The target was translation initiation factor SUI1 from Piroplasmida.

Target sequence: MPLEFDITGVTDPFSHSGGSEKGRNNCSSNFVHIRNQQRNGRKSVTTVQGLQDTLDLKKVVRALKKEFSCNGTVISHPEYGPIIQLQGDKRHDVVNFLERENLCSSDQIRLHGA

Starting antibody Fv, with its heavy chain (HC) and light chain (LC) each numbered sequentially: VH: QVQLQESGPGLVKPSETLSLTCTVSGFTSSRLYVHWVRQAPGKGLEWLGVIGLNGKAHYNTPFTSRLTISVDTSKNQFSLKLSSVTAADTAVYYCARLTTVRGSHWGQGTLVTVSS VL: EIVLTQSPDFQSVTPKEKVTITCRASQSVGLGLHWYQQKPDQSPKLLIKHASLLMSGIPSRFSGSGSGTDFTLTINSLEAEDAATYYCQQSWDPLKTFGQGTKLEIK

The predicted pose of the binder on its target:
């Protein structure tokens, strides 16, 4: 089932992040985006985009599904690569998991609102 | 437990360079990022910059010309150098980890006074 | 640079009353907004991360809400130990910023 939420709606926020000197600020390519997309009035999907290529995302999804007792999968996006999908709004749960398991730095995380 | 401690001279003359060290002890991960934050007397918190163990630093825009943040990974020591200081740079300087699963971790802070 | 503007700058409150502190961001920070408490001569302490997640060990009278540009810290039934300065901080942008602070006094 393809994702219907707008993960491409993020304009390049890092063009405004500051850093006046070339090479002094590391930007955009390393961010982990965590979003919640409402499917209908009561159902939603949490997506996790941008985890390191070196991670076995199937193992990560298996651990997430077990810990959160929810459905989940990895999908391939033609432009953005692999994306983890979890049923429900698991944004805070995912952030805590990623930080606890050291799968990314807190400074890499973009936790999106509604 | 992860602990951070700032050290350095408490008094610096105008136009000189303020130099501080932050020592991080306890269990750490390869994803350690250390932030520097300062607070002028009676004023609010001001974020200065951040560095990871890879040695790449990011600076708040007003400080890009005067501030250098560095790391010695063999010692888990993080350094801050602020050049050409004035009285406006008088502040308590903190090194910190801002957001972790267990909350934030801050050093106790060190007051640096810029005075002739 | 994302500017965070807190309101009020200062408030004097009777014990057991409810306190509301707001933080407004100059552009959306999603849920990347955090609240810190700082008591005199102490380092700041994280109370709430990601808008509404209460940190372990923080009393349940503290709560947070909001997303995007408008955020609120609420303290129900204020206690004397809550006298402190409160700061919001955003982590959305690689260049972090703090609000100017809200000083809270107890009568």
């Amino acid at each position: 089932m393809p994702l219907e939420f707008d993960i491409t709606g993020v304009t390049d926020p890092f063009s405004h992040s500051g850093g006046s000197e070339k090479g002094r600020n590391n930007c955009s390519s390393n961010f982990v985006h965590i979003r919640n997309q409402q499917r209908n009035g009561r159902k939603s999907v949490t997506t996790v985009q941008g985890l390191q290529d070196t991670l076995d995302l199937k193992k990560v999804v298996r651990a997430l599904k077990k810990e959160f007792s929810c459905n989940g999968t990895v999908i391939s996006h033609p432009e953005y690569g692999p994306i983890i999908q979890l049923q429900g709004d698991k944004r805070h749960d995912v952030v805590n998991f990623l930080e606890r398991e050291n799968l990314c730095s807190s400074d890499q995380i973009r936790l999106h609102g509604a | 437990q992860v602990q951070l401690q700032e050290s350095g001279p408490g008094l610096v003359k105008p136009s000189e360079t303020l130099s501080l060290t932050c020592t991080v002890s306890g269990f750490t991960s390869s994803r350690l990022y250390v932030h520097w934050v300062r607070q002028a007397p009676g004023k609010g918190l001001e974020w200065l910059g951040v560095i990871g163990l890879n040695g790449k630093a990011h600076y708040n825009t007003p400080f890009t010309s005067r501030l250098t943040i560095s790391v010695d990974t063999s010692k888990n020591q993080f350094s801050l150098k602020l050049s050409s200081v004035t009285a406006a740079d008088t502040a308590v300087y903190y090194c910190a980890r801002l957001t972790t699963v267990r909350g934030s971790h801050w050093g106790q802070g060190t007051l640096v006074t810029v005075s002739s | 640079e994302i500017v965070l503007t807190q309101s009020p700058d200062f408030q004097s409150v009777t014990p057991k009353e409810k306190v509301t502190i707001t933080c407004r961001a100059s552009q959306s920070v999603g849920l990347g907004l955090h609240w810190y408490q700082q008591k005199p001569d102490q380092s700041p302490k994280l109370l709430i991360k990601h808008a509404s997640l209460l940190m372990s060990g923080i009393p349940s009278r503290f709560s947070g809400s909001g997303s995007g540009t408008d955020f609120t810290l609420t303290i129900n039934s204020l206690e004397a130990e809550d006298a402190a300065t409160y700061y919001c901080q955003q982590s959305w942008d690689p260049l972090k910023t703090f609000g100017q602070g809200t000083k809270l006094e107890i009568k």

None of these antibodies was made or tested, so all structures and binding effects are predictions.

Once LC G30L was made in the starting design, the predicted interaction with the target was severely undermined. LC Gly30, in CDR-L1, had only grazed the target's Leu111 and Gly113. With leucine there, the complex could not be modelled reliably, leaving no new contacts to interpret. A bulky, greasy side chain may have been hard to accommodate.

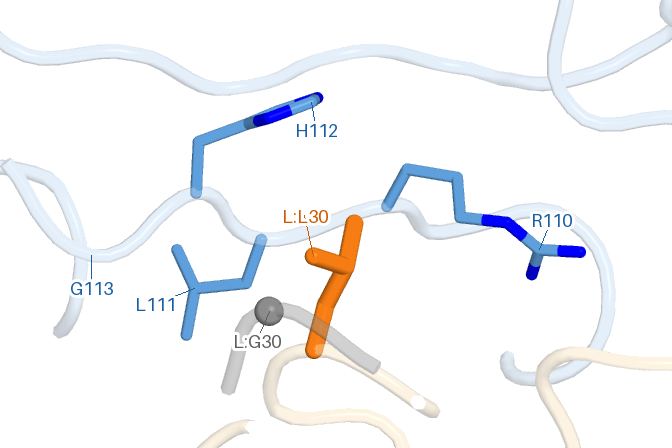
LC G30L near target Arg110, Leu111, His112 and Gly113, with the old side chain in gray, the new one in orange and target residues in blue. Here and below, any dashes link polar atoms that lie close in one sampled model; the text follows the consensus of the predictions, so the two can differ.

Here's the takeaway for LC H50W: predicted binding improved. In CDR-L2, histidine had made a backbone hydrogen bond to target His92 and rested against Val95 and Leu111. Tryptophan kept all of that, reached target Ile109 and hydrogen-bonded to Glu99, while HC His35 picked up target Phe14. The larger ring probably covered this hydrophobic patch more fully while still offering a hydrogen bond donor. This variant became the running best.

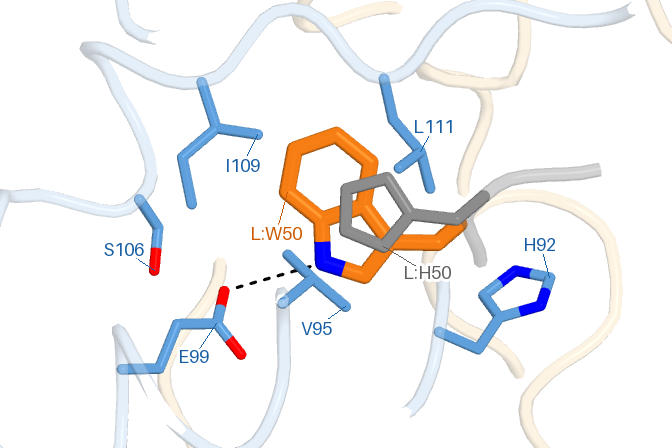
LC H50W with target His92, Val95, Glu99, Ser106, Ile109 and Leu111.

The variant combining HC Y33D and LC L31H was predicted to bind worse than the running best. In CDR-H1, tyrosine had hydrogen-bonded to the backbone of target Thr11 and lain against Pro13, Phe14 and Ser105. Aspartate hydrogen-bonded to target Ser105 but put its negative charge near Asp107. In CDR-L1, histidine retained leucine's contacts with target Leu111 but traded packing against His112 and Gly113 for a hydrogen bond to the Gly113 backbone. The antibody shifted, losing further HC contacts with target Asp12 and Phe14. Charge repulsion was a plausible cause, though neither mutation was tried alone.

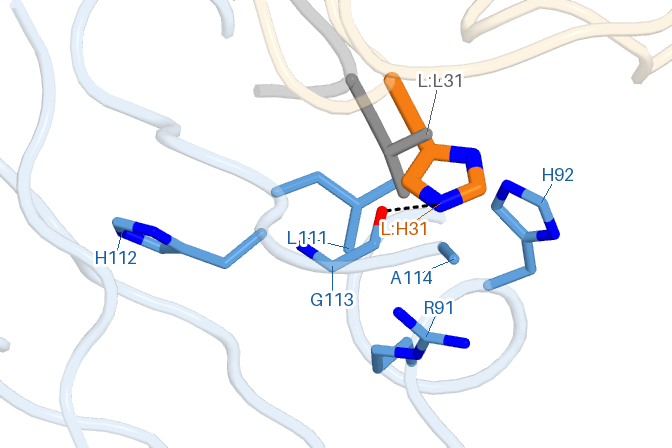
LC L31H with nearby target residues, including Leu111, His112 and Gly113.

After HC N54Q, the computed affinity was about the same. Asparagine, in CDR-H2, had touched target Val10, whereas the longer glutamine found no lasting partner. That contact apparently mattered little, and the running best stayed as it was.

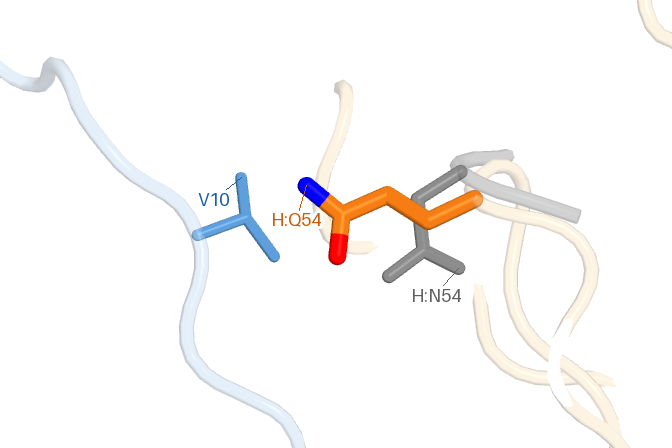
HC N54Q with target Val10.

With LC L53F in place, the modelled interaction was roughly as strong as in the running best. Leucine, in CDR-L2, had leaned on target His92. Phenylalanine reached Asn96 as well, and HC Lys56 gained a salt bridge to target Asp12. The extra contacts brought no clear benefit, so leucine stayed.

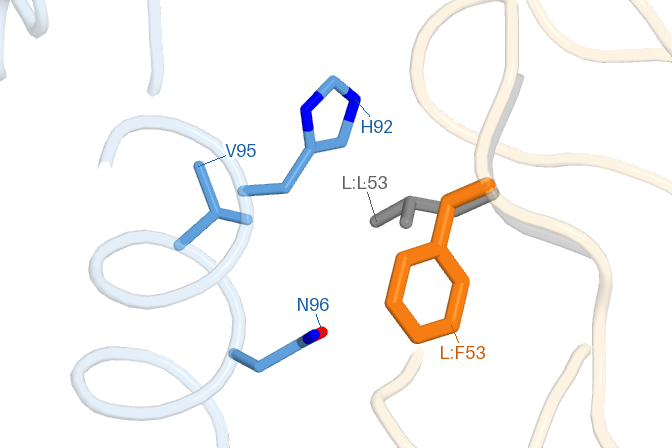
LC L53F with target His92, Val95 and Asn96.

For HC G52D, the takeaway was that predicted binding improved. Neither glycine nor aspartate at this CDR-H2 position held a steady contact with the target, but the antibody settled differently. HC Arg31 gained a hydrogen bond to target Gln52, HC Tyr33 moved from target Pro13 and Phe14 to Gln108, and HC Thr99 packed against target Ser106. HC His35 also let go of target Phe14. The benefit was presumably indirect, since the aspartate had no contacts to explain it. The mutation joined LC H50W in the running best.

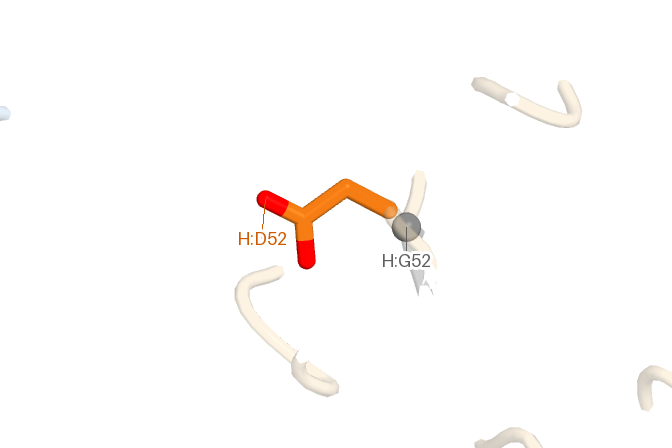
HC G52D, with the old binder laid onto the new pose and no target residue close enough to draw.

The LC L95F variant was expected to bind the target worse. Leucine, in CDR-L3, had sat against target Lys22, while phenylalanine met target Phe14 instead. Pairing aromatic rings is often favorable, so the contacts did not readily explain the decline. The mutation was dropped.

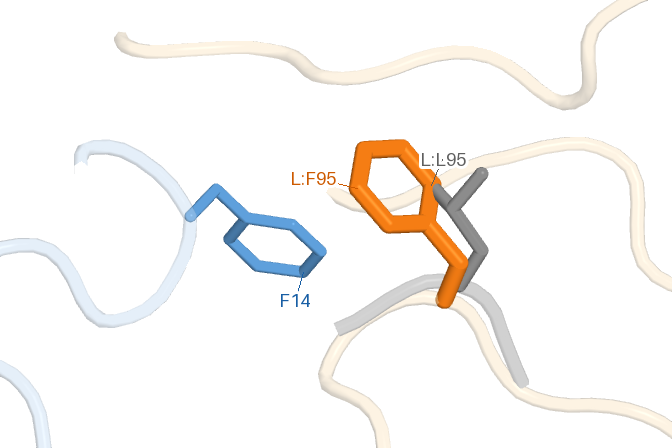
LC L95F with target Phe14, the old binder laid onto the new pose.

After HC R31K, the predicted affinity was essentially unchanged. Arginine, in CDR-H1, had hydrogen-bonded to target Gln52 and the backbone of Asn102. Lysine lost those bonds but still packed against target Leu103 and Cys104, suggesting that a long, positively charged side chain was enough here. The running best kept arginine.

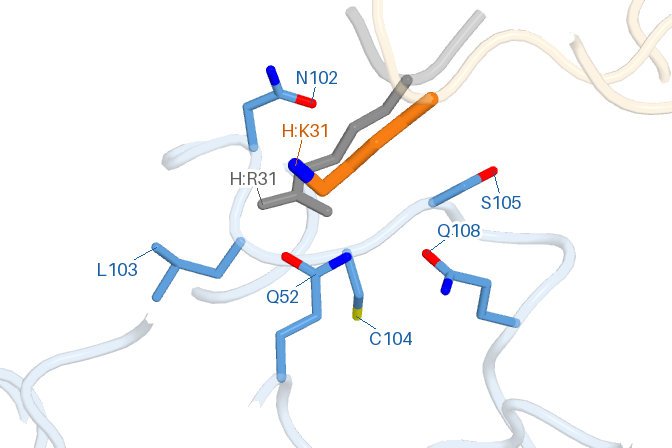
HC R31K with nearby target residues, including Gln52, Asn102, Leu103 and Cys104.

Once LC G30N was made, the computed interaction was preserved at about the level of the running best. Where glycine had only brushed the target, asparagine packed against its His112 and hydrogen-bonded to its Gly113 backbone. Elsewhere, HC Ser29 lost its hydrogen bond to target Asn102, and LC Lys96 came near the similarly charged target Arg110. Gains and losses may have cancelled out, and glycine was retained.

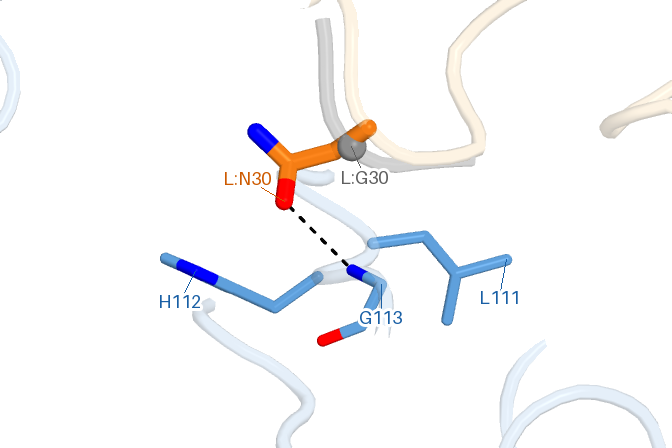
LC G30N with target Leu111, His112 and Gly113.

The takeaway for LC L53V was that modelled binding held steady. The smaller valine touched target His92 just as leucine had. Together with the phenylalanine variant, this suggested a position tolerant of hydrophobic side chains of different sizes. The mutation was not carried forward.

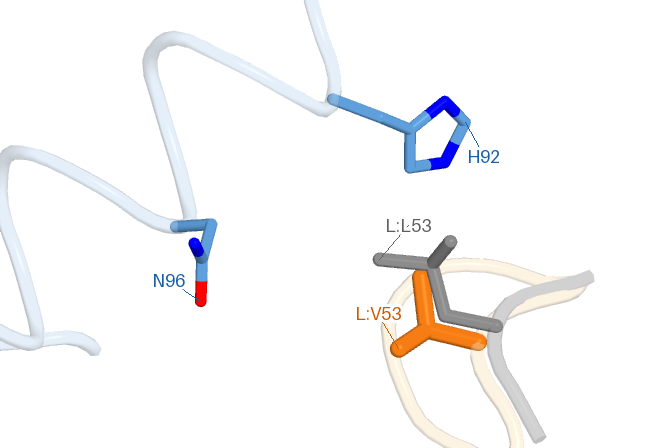
LC L53V with target His92 and Asn96.

The LC G30W variant was predicted to bind far worse. Tryptophan lay against target His112 and Gly113, which glycine had hardly reached, so the contacts alone did not account for the drop. With leucine also faring badly and asparagine tolerated, this part of CDR-L1 seemed unsuited to hydrophobic bulk. Glycine stayed.

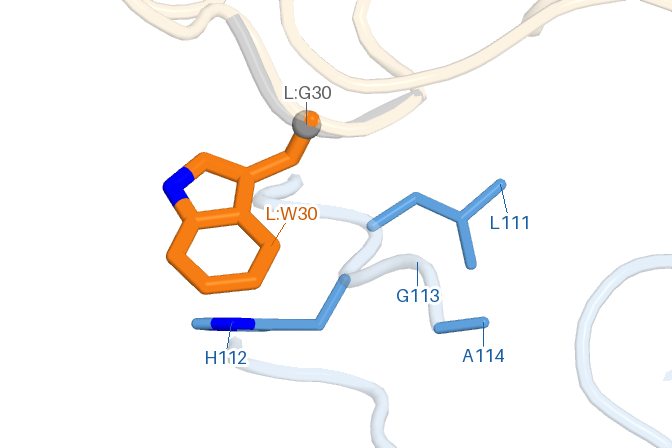
LC G30W with target Leu111, His112, Gly113 and Ala114, the old binder laid onto the new pose.

After LC W50H, which restored the starting residue, the computed affinity was much lower. Histidine kept the contacts with target His92, Val95 and Leu111, but gave up tryptophan's packing against Ser106 and Ile109 and its hydrogen bond to Glu99. HC Tyr33 and HC Thr99 also lost their packing against target Gln108 and Ser106, respectively. This supported the idea that the patch needed the larger ring, and tryptophan remained.

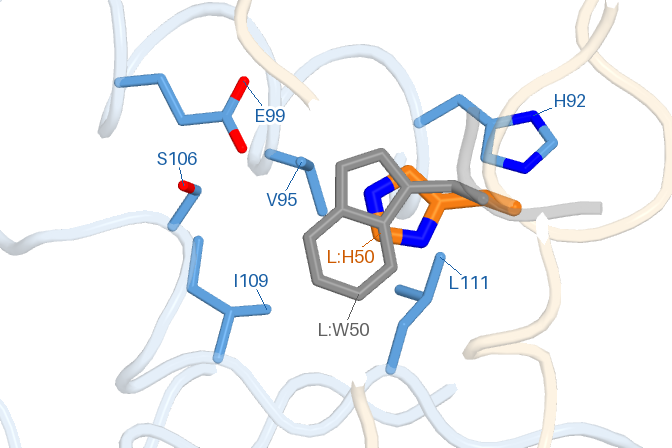
LC W50H with target His92, Val95, Glu99, Ser106, Ile109 and Leu111.

Once HC K56N and LC G32N were made together, the predicted interaction was strengthened. In CDR-H2, lysine had only skimmed target Asn30, whereas asparagine packed against target Cys27. In CDR-L1, glycine had scarcely met target Leu111, whereas asparagine nestled against Arg110 and Leu111 and hydrogen-bonded to the Leu111 backbone. A short amide is a natural partner for exposed backbone on a strand, although neither mutation could be credited separately. The pair entered the running best even though LC Leu31 lost contact with target His112 and LC Lys96 approached the positive charge of target Arg110.

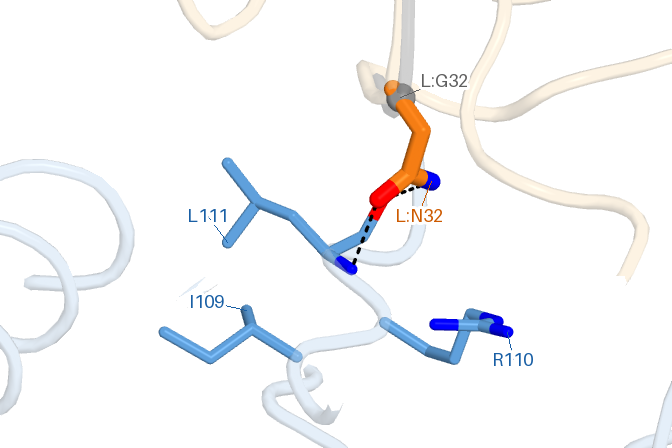
LC G32N with target Ile109, Arg110 and Leu111.

Here's the takeaway for LC L31I: predicted binding deteriorated sharply. Leucine had both packed against target Leu111 and formed a backbone-to-backbone hydrogen bond with it. Isoleucine kept only the packing. LC Trp50 also lost its hydrogen bond to target Glu99, and LC Leu53 came away from target His92. Isoleucine branches right next to the backbone, which may have disturbed a pairing that both leucine and histidine allowed. Leucine was kept.

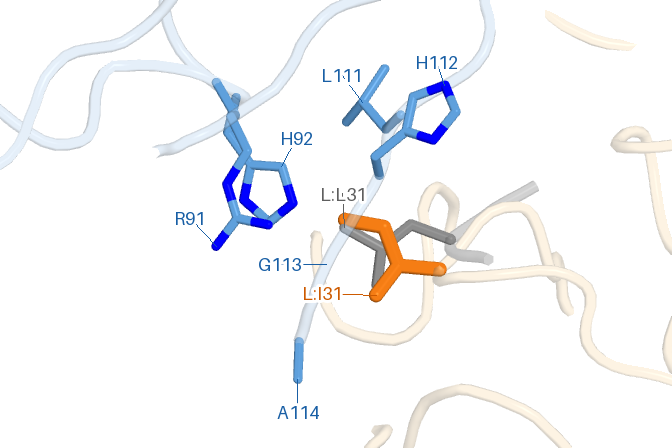
LC L31I with nearby target residues, including His92, Leu111 and His112.

The LC N32Q variant was expected to bind far worse than the running best. Glutamine preserved asparagine's contacts with target Arg110 and Leu111 and even added a hydrogen bond to the Ile109 backbone. However, the antibody shifted, and target Ser106 packed against LC Trp50 in place of HC Thr99. The longer side chain may have pushed the partners out of their preferred fit, though the contacts did not explain so large a loss. Asparagine stayed.

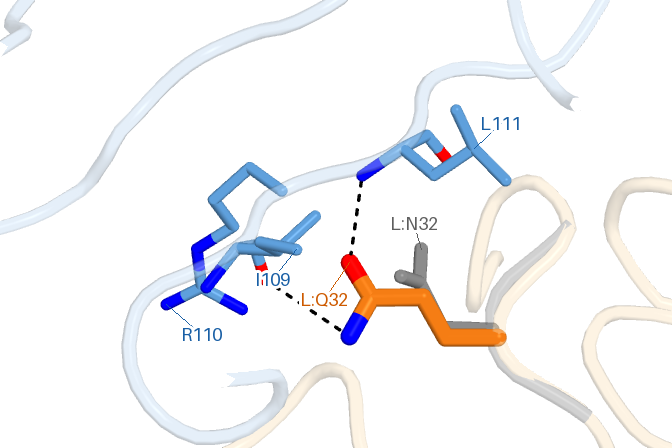
LC N32Q with target Ile109, Arg110 and Leu111, the old binder laid onto the new pose.

The best design overall carried HC G52D, HC K56N, LC G32N and LC H50W. It was predicted to bind far better than the start, and its interface was modelled with confidence.

Final sequence: VH: QVQLQESGPGLVKPSETLSLTCTVSGFTSSRLYVHWVRQAPGKGLEWLGVIDLNGNAHYNTPFTSRLTISVDTSKNQFSLKLSSVTAADTAVYYCARLTTVRGSHWGQGTLVTVSS VL: EIVLTQSPDFQSVTPKEKVTITCRASQSVGLNLHWYQQKPDQSPKLLIKWASLLMSGIPSRFSGSGSGTDFTLTINSLEAEDAATYYCQQSWDPLKTFGQGTKLEIK

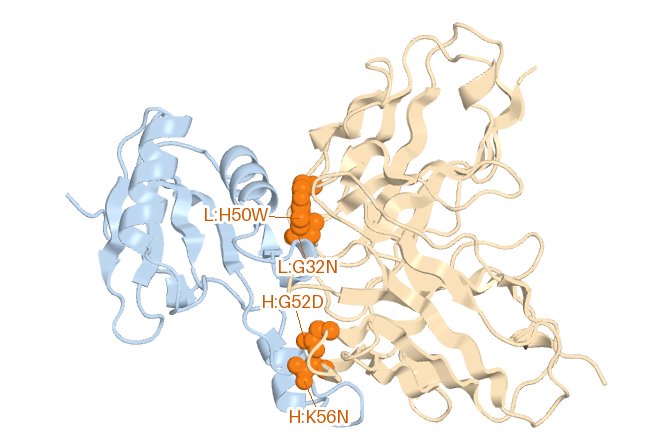
The whole final complex, with the target in pale blue, the binder in pale orange and the side chains that differ from the start as orange spheres.

So what did this target want from a binder? The predictions favored a close fit along its strand from Ile109 to Leu111 and the neighboring helix. That meant tryptophan at LC position 50 to cover target Val95, Ile109 and Leu111 and bond to Glu99, leucine at LC position 31 to pair with the strand's backbone, and a short asparagine amide at LC position 32. Around them, LC Trp92 held target Arg110 and His112, and LC Lys49 formed a salt bridge with target Glu99, though neither was varied.

On the HC, the predictions accepted arginine or lysine at position 31 and favored aspartate over glycine at 52. Tyrosine at 33 and asparagine at 56 were supported only by paired mutations. HC His35 and HC Thr99, also never varied, supplied hydrogen bonds to target Asp107 and Ser106, while HC position 54 and LC position 53 tolerated the changes tried.

The predictions argued against hydrophobic bulk at LC position 30, branching near the backbone at LC 31, a longer amide at LC 32, the smaller histidine ring at LC 50 and phenylalanine at LC 95. More tentatively, they also discouraged a negative charge at HC position 33, beside target Asp107.